The target was a PAS fold protein from Rhodobacterales.

Target sequence: MHRPSSPEERLVTAIIMQAYRDLFTPVRDAASPSIVTQLDQDQAIYFLTDTHGRFARHRNSLCSLIGWDGDVLAERIRAMMDGDDFTHPNGEPSPDSLKRHADAAERVRARYRHLKKPRDKGKTPASPVGNLIAAE

Starting nanobody, numbered sequentially like the target: QVQLVESGGGLVQAGGSLRLSCGASGTDLRFYSLGWYRQASGKQRELVASINPFGFTNYADSVKGRFTISRDNAKNTVYLQMNSLKPEDTAVYYCKAEETTEDGDIDYWGQGTQVTVSS

The two are predicted to dock like this:
């Protein structure tokens, strides 16, 4: 039996999906008025990939509301960070589009590795945690 | 504009196998929940299998253990592997791509492909 999602389930799904889209969205810089800042993308990385801590607990709490295993989700996102999904845009894009997507994916992967370094674990991320994951 | 195109349907003997494919253009399926639905003559369309962007699946009880949904984001394609086919599986099969928003769901449907299972 299949039933429609409730408004609450749709909101929770939308929050998780926005974090996922933020991984692929170029971050704001002087030449691009992107709505995604580096802080937003860092928070999306923590939220989607942390194994422990407040980001992981929040992800898992949201996932449980819609019947998803948040630890499995995070494992799959970490696998995507190591796989080719980030280097190949959808459809049949132009050569310039392919290069831009490959460069974006490589930047996100490099950022992920930087944020996960052992020395950086001793620092609290400078982030207003609620803004990325808060309901709109 | 989003377009979904199914392929792989046909006539098959009971106990046989088919693999359906659904390719998309105009959007990146990686961000969508994907599903296969079927509609037998004179019946309502029913969910067969679904898979969300993170690989979580759901199956109708009547197909569990026989059908497998999968997605290949690099090829912008979703698949339905149908094994141990029965005459009851005869239907038009449709793929669906669904984007969930705070304001509601946005659905895109393919045109359908006929699967006929003979005894």
């Amino acid at each position: 039996m299949h039933r429609p999602s409730s408004p609450e389930e749709r909101l929770v799904t939308a929050i998780i999906m926005q974090a996922y889209r933020d991984l692929f969205t170029p971050v704001r810089d002087a030449a691009s008025p992107s709505i995604v800042t580096q802080l937003d993308q860092d928070q999306a990385i923590y939220f989607l990939t942390d194994t422990h801590g407040r980001f992981a607990r929040h992800r898992n709490s949201l996932c449980s509301l819609i019947g998803w295993d948040g630890d499995v989700l995070a494992e799959r996102i970490r696998a995507m960070m190591d796989g080719d999904d980030f280097t190949h845009p959808n459809g049949e894009p132009s050569p310039d589009s392919l290069k831009r997507h490959a460069d974006a994916a490589e930047r996100v992967r490099a950022r992920y590795r930087h944020l996960k370094k052992p020395r950086d674990k001793g620092k609290t991320p400078a982030s207003p945690v609620g803004n990325l994951i808060a309901a709109e | 504009q989003v377009q979904l195109v199914e392929s792989g349907g046909g006539l098959v003997q009971a106990g046989g196998s088919l693999r359906l494919s659904c390719g998309a253009s105009g959007t990146d399926l990686r961000f969508y929940s994907l599903g296969w639905y079927r509609q037998a003559s004179g019946k309502q369309r029913e969910l067969v299998a679904s898979i969300n962007p993170f690989g979580f699946t759901n199956y109708a009880d009547s197909v569990k253990g026989r059908f497998t949904i999968s997605r290949d984001n690099a090829k912008n394609t979703v698949y339905l592997q149908m094994n141990s086919l029965k005459p009851e599986d005869t239907a038009v099969y449709y793929c669906k791509a669904e984007e969930t928003t705070e304001d509601g769901d946005i659905d895109y449907w393919g045109q359908g492909t006929q699967v006929t299972v003979s005894s």

All structures and binding outcomes described here were computed rather than measured.

## Mutant 1

The model suggested that F31M/N52T/F56E/T100N left affinity far lower than the starting design's. No reliable pose emerged. In the parent, F31 had lain against target Y20, R21 and F24, N52 against W68, and T100 against R10 and T13. F56 had covered target W68, D69, V72 and L73, so glutamate probably suited this largely nonpolar, partly acidic patch poorly.

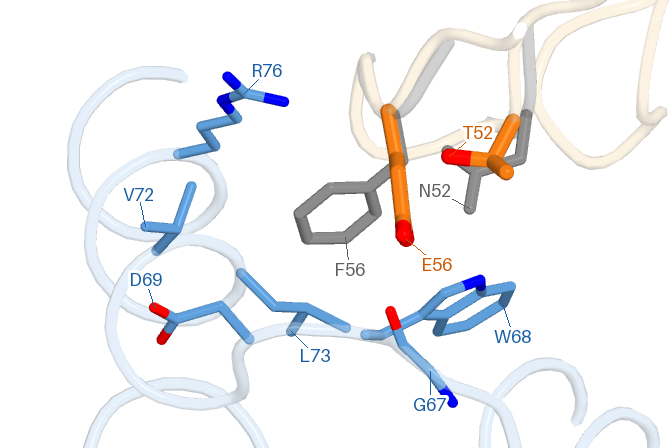
F56E and N52T laid onto the parent's pose near target W68, D69, V72 and L73, with old side chains gray, new ones orange and target residues blue. Dashes in these pictures mark polar contacts in a single prediction; only those that persist from model to model count as bonds in the text.

## Mutant 2

Predicted engagement of the target by F31W/F54Y waned sharply, and the mutant could not be placed with confidence. The parent's F54, in CDR2, had nestled among target I16, M17, Y20, W68, L73 and I77, with a backbone hydrogen bond to R76. An added hydroxyl may have been unwelcome in that hydrophobic pocket, or tryptophan too bulky at binder position 31.

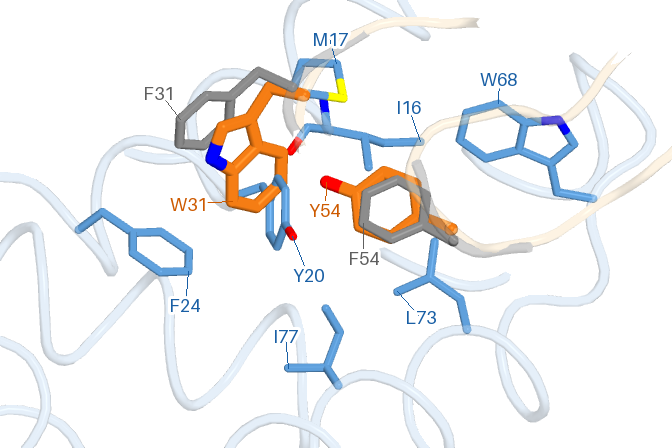
F54Y and F31W laid onto the parent's pose beside target M17, Y20, F24 and W68.

## Mutant 3

For G55H/D105V, binding was expected to be much stronger than the parent's. G55 had only grazed target R76, whereas H55 formed a backbone hydrogen bond with it. In CDR3, V105 rested against target R10, which aspartate had scarcely reached, plausibly using the nonpolar stem of the arginine. Either substitution could have supplied the gain, and both were carried forward.

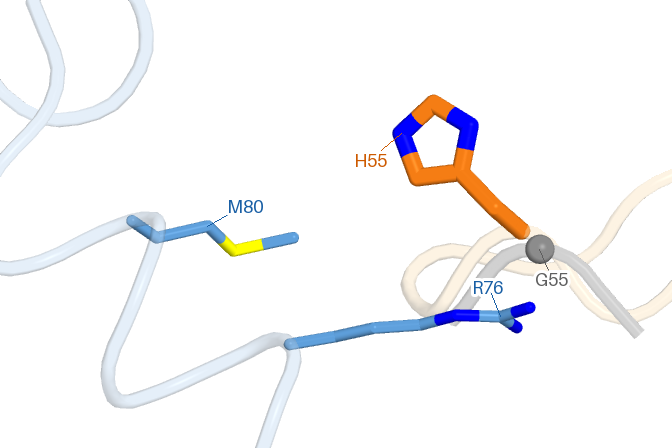
G55H beside target R76 and M80.

## Mutant 4

The binder with G26P/P53N was predicted to fall far short of the parent. Binder position 26 made no lasting contact as either residue. P53 had leaned on target M17 and Y20, but in a different pose N53 hydrogen-bonded to the backbone of target H88 and touched N90. Proline may have served both as a nonpolar surface and as a brace for the loop bearing F54.

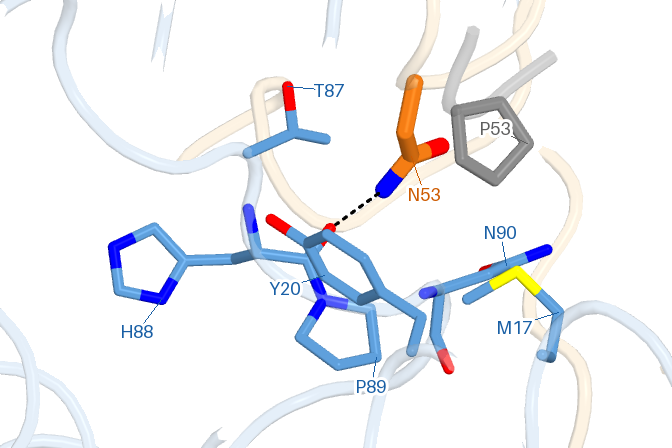
P53N with target M17, Y20, H88 and N90.

## Mutant 5

Modelling suggested that F31N/F54D lowered affinity greatly. No dependable pose was found. Small polar side chains had replaced the rings that flanked target Y20, probably sacrificing buried surface, and aspartate would have brought a charge into the hydrophobic pocket.

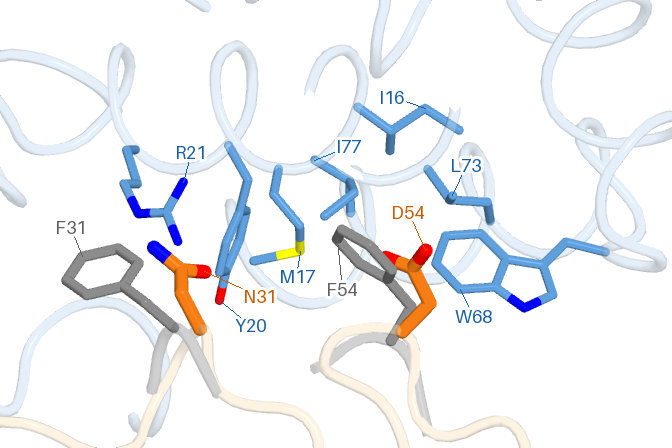
F54D and F31N laid onto the parent's pose near target I16, Y20, R21 and L73.

## Mutant 6

Computed engagement by R30F/T100V/E102L/I106T intensified. In a shifted pose, F30 gave up arginine's hydrogen bond to the backbone of target H88, kept Y20 and F24, and reached L98 and H101. Binder D28 and F31 also gained target H101, through a hydrogen bond and packing respectively, although P53 lost Y20.

In CDR3, V100 kept target T13 and A14 but left R10. L102 settled against target A14 and Q18, where glutamate had made only glancing contact with the helix, and T106, like isoleucine, had no steady partner. Broader nonpolar coverage was a plausible source of the gain. All four substitutions entered the parent.

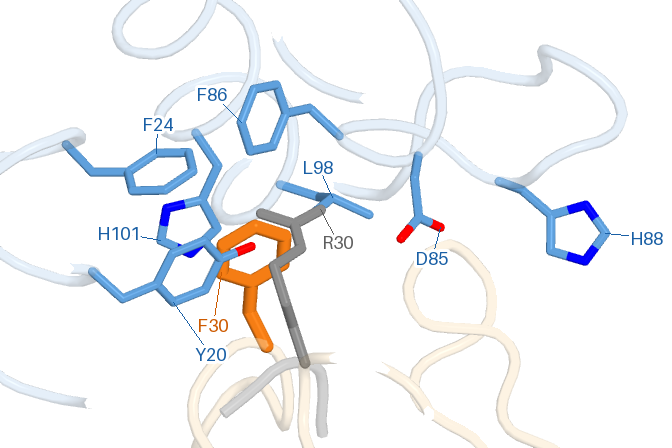
R30F among target Y20, F24, L98 and H101.

## Mutant 7

For D28E/F30M/F31W/F54W, expected binding was much weaker than the parent's. The pose moved, and E28 lost the hydrogen bond to target H101. M30 retained only target H101, while W31 lost both it and M17. W54 preserved the contacts of phenylalanine, so the visible damage lay in CDR1.

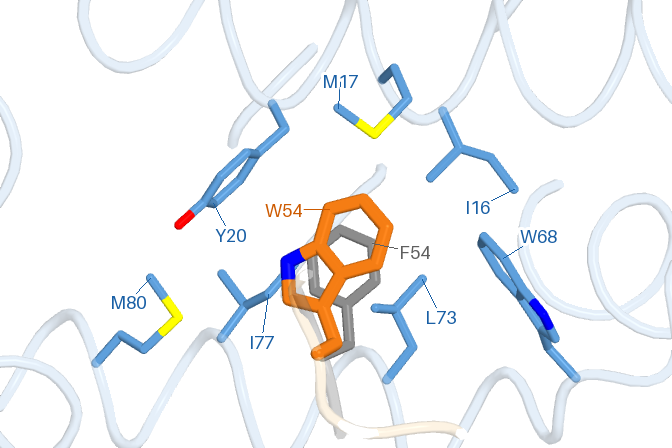
F54W amid target I16, M17, Y20, W68, L73 and I77.

## Mutant 8

F54I/L102V was predicted to underperform the parent by a wide margin. I54 no longer reached target I16 or W68, nor hydrogen-bonded to R76. V102 lost target Q18 and merely brushed A14, and the shifted pose separated binder F31 from target M17. Both replacements were hydrophobic, which suggested that size and shape mattered as well.

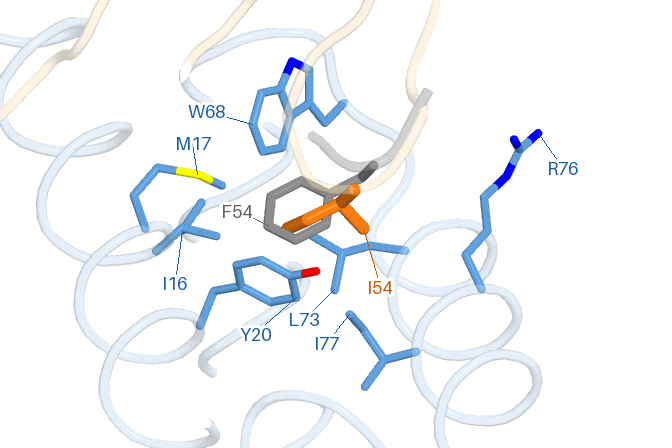
F54I with target I16, W68, L73 and R76.

## Mutant 9

The model put the affinity of N52K/F56M far below the parent's and offered no trustworthy pose. Both original residues had touched target W68, and F56 had also covered V72 and L73. Lysine introduced a long, charged chain there, while flexible methionine may have been a poor substitute for a flat ring.

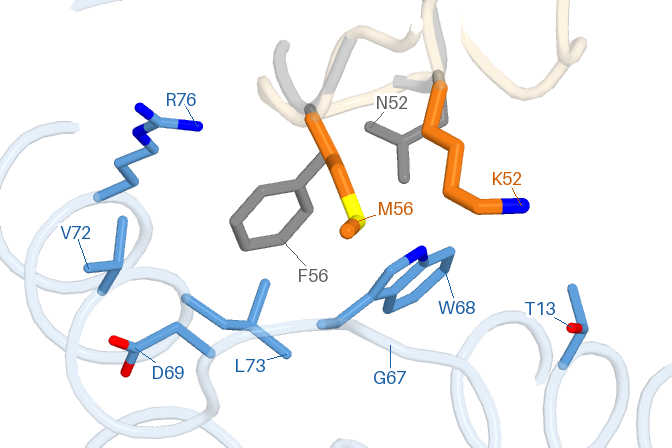
F56M and N52K laid onto the parent's pose near target W68, V72 and L73.

## Mutant 10

Predicted engagement by D28E/F54P fell steeply, and its placement was uncertain. Proline could hardly have filled the pocket occupied by F54, and it would have constrained a backbone that had hydrogen-bonded to target R76. Lengthening D28 may also have disturbed its bond to target H101.

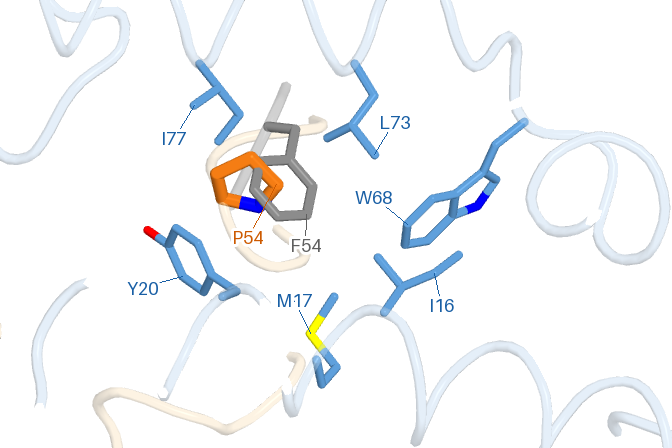
F54P with target M17, Y20, W68 and L73.

## Mutant 11

For F30V/N52H/T101S/L102V, binding was expected to be far weaker than the parent's. V30 abandoned target Y20, F24, L98 and H101 and only skimmed T87 and H88. H52 kept target W68, S101 remained marginal, and V102 lost Q18. As the pose shifted, binder D28 lost its bond to target H101 and F54 lost I16. Binder E98 gained a salt bridge to target R10, but binder K96 brought a like charge near that arginine.

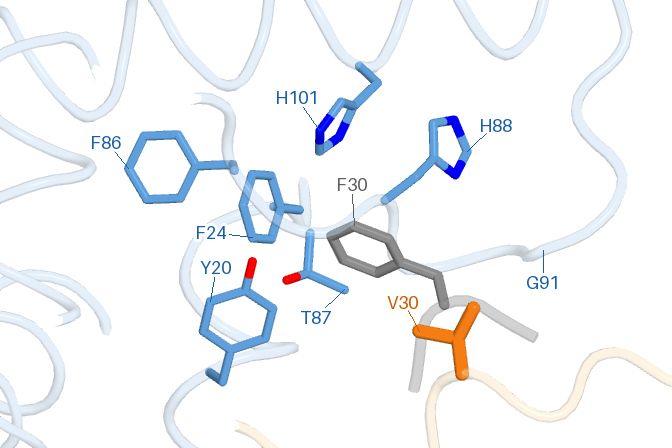
F30V with target Y20, F24, H88 and H101.

## Mutant 12

The model ranked F30R/F31Y below the parent in binding. Y31 reproduced the contacts of phenylalanine, whereas R30 held target Y20 and F24 but lost L98 and H101. In the adjusted pose, binder V100 gained a backbone hydrogen bond to target R21, and L102 lost Q18. The contacts pointed more toward the arginine than the tyrosine, without separating their effects.

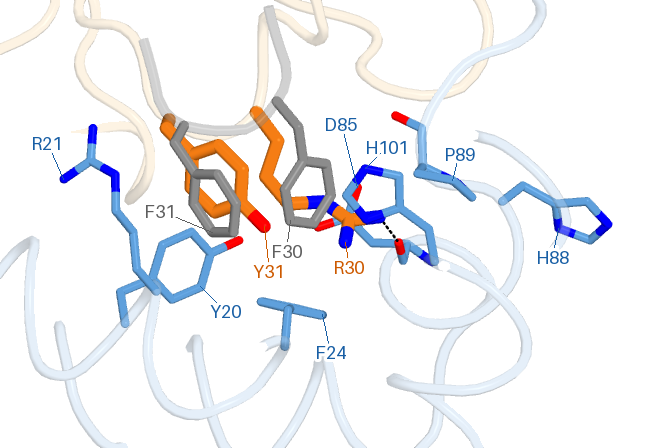
F31Y and F30R beside target Y20, R21, F24 and H101.

## Mutant 13

Calculations suggested that F30R/V105T reduced affinity. T105, like valine in this parent, hardly met target R10. R30 hydrogen-bonded to target H101 and the backbones of D85 and H88, but lost L98. The accompanying shift broke the bond from binder D28 to target H101, and drew F31 off M17 and L102 off Q18. The new polar bonds apparently did not repay these losses.

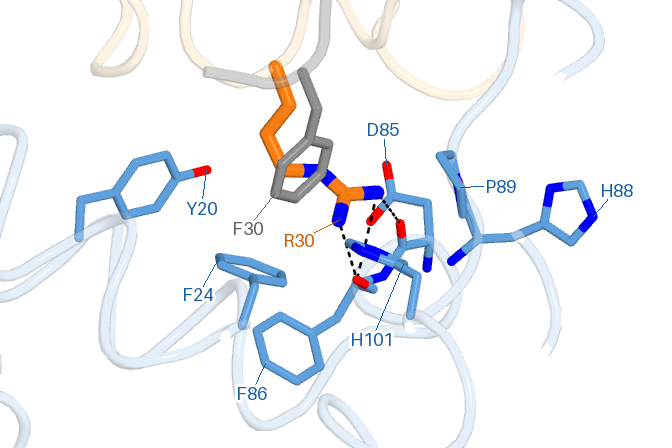
F30R with target D85, H88 and H101.

## Mutant 14

Modelled engagement by N52F/V100L/T101L/V105K waned. F52 added target T13 to its W68 contact, L100 exchanged A14 for M17, and L101 lay against M17 and R21. K105 lost touch with the similarly charged target R10. Binder D103 gained a salt bridge to target R21, but in the shifted pose F30 lost F24 and H101, and D28 lost its hydrogen bond. Added bulk may have levered CDR1 out of place.

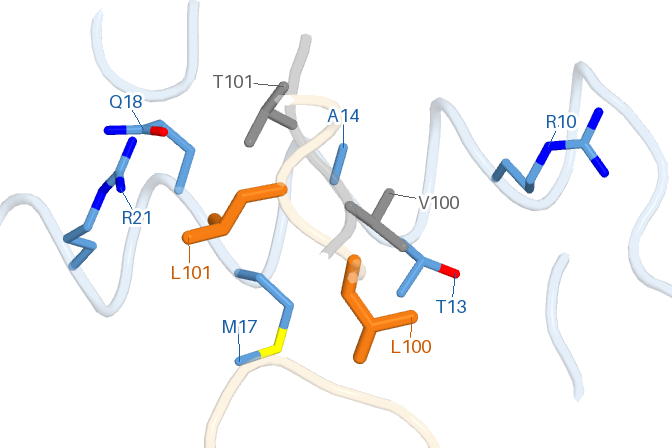
V100L and T101L along target T13, A14, M17 and R21.

## Mutant 15

For F31E/F56L, expected binding was much weaker than the parent's, with no convincing pose. Glutamate might have paired with target R21, but it removed a ring that had also touched M17, Y20, F24 and H101. Leucine preserved hydrophobicity beside target W68, though perhaps not the fit.

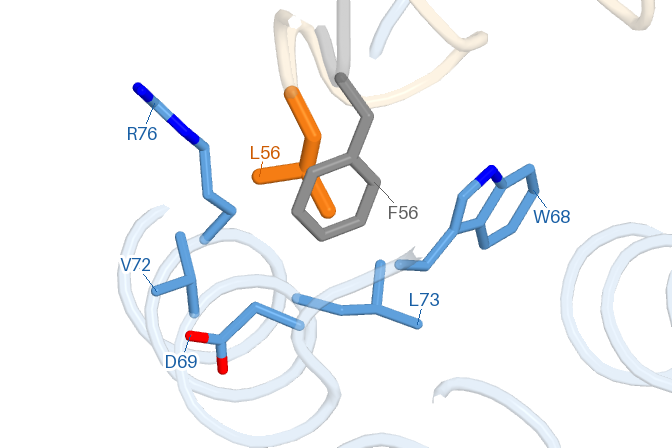
F56L beside target W68, V72 and L73.

## The resulting design

Mutant 6 was the best overall, with a confidently modelled interface and much stronger predicted binding than the start. It carried R30F/G55H/T100V/E102L/D105V/I106T.

Final sequence: QVQLVESGGGLVQAGGSLRLSCGASGTDLFFYSLGWYRQASGKQRELVASINPFHFTNYADSVKGRFTISRDNAKNTVYLQMNSLKPEDTAVYYCKAEEVTLDGVTDYWGQGTQVTVSS

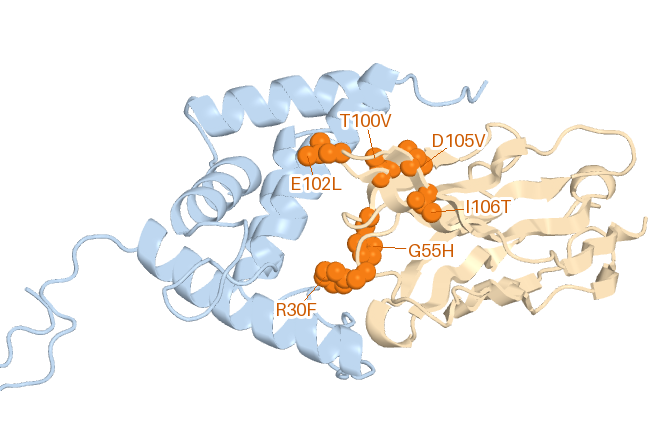
The final complex, with the target pale blue, the binder pale orange and side chains that differ from the start as orange spheres.

The predictions favored phenylalanines over the target's helices. Binder F54 filled the pocket formed by target I16, M17, Y20, W68, L73 and I77, while F56 covered W68, V72 and L73. Binder F30 and F31 shared target Y20, F24 and H101. Every mutant that replaced one of these rings fared worse, although each carried other substitutions too.

Around this core, the model preferred binder N52 against target W68, P53 against M17, and the compact V100 and longer L102 near A14. Polar support came from binder D28, hydrogen-bonded to target H101, and E99, salt-bridged to R21. H55 and V105 were favored as a pair, although neither remained a prominent final contact.

The predictions argued against putting charged or smaller side chains in place of the rings, and against extra bulk that shifted the pose. New hydrogen bonds and salt bridges did not rescue mutants that had lost aromatic packing.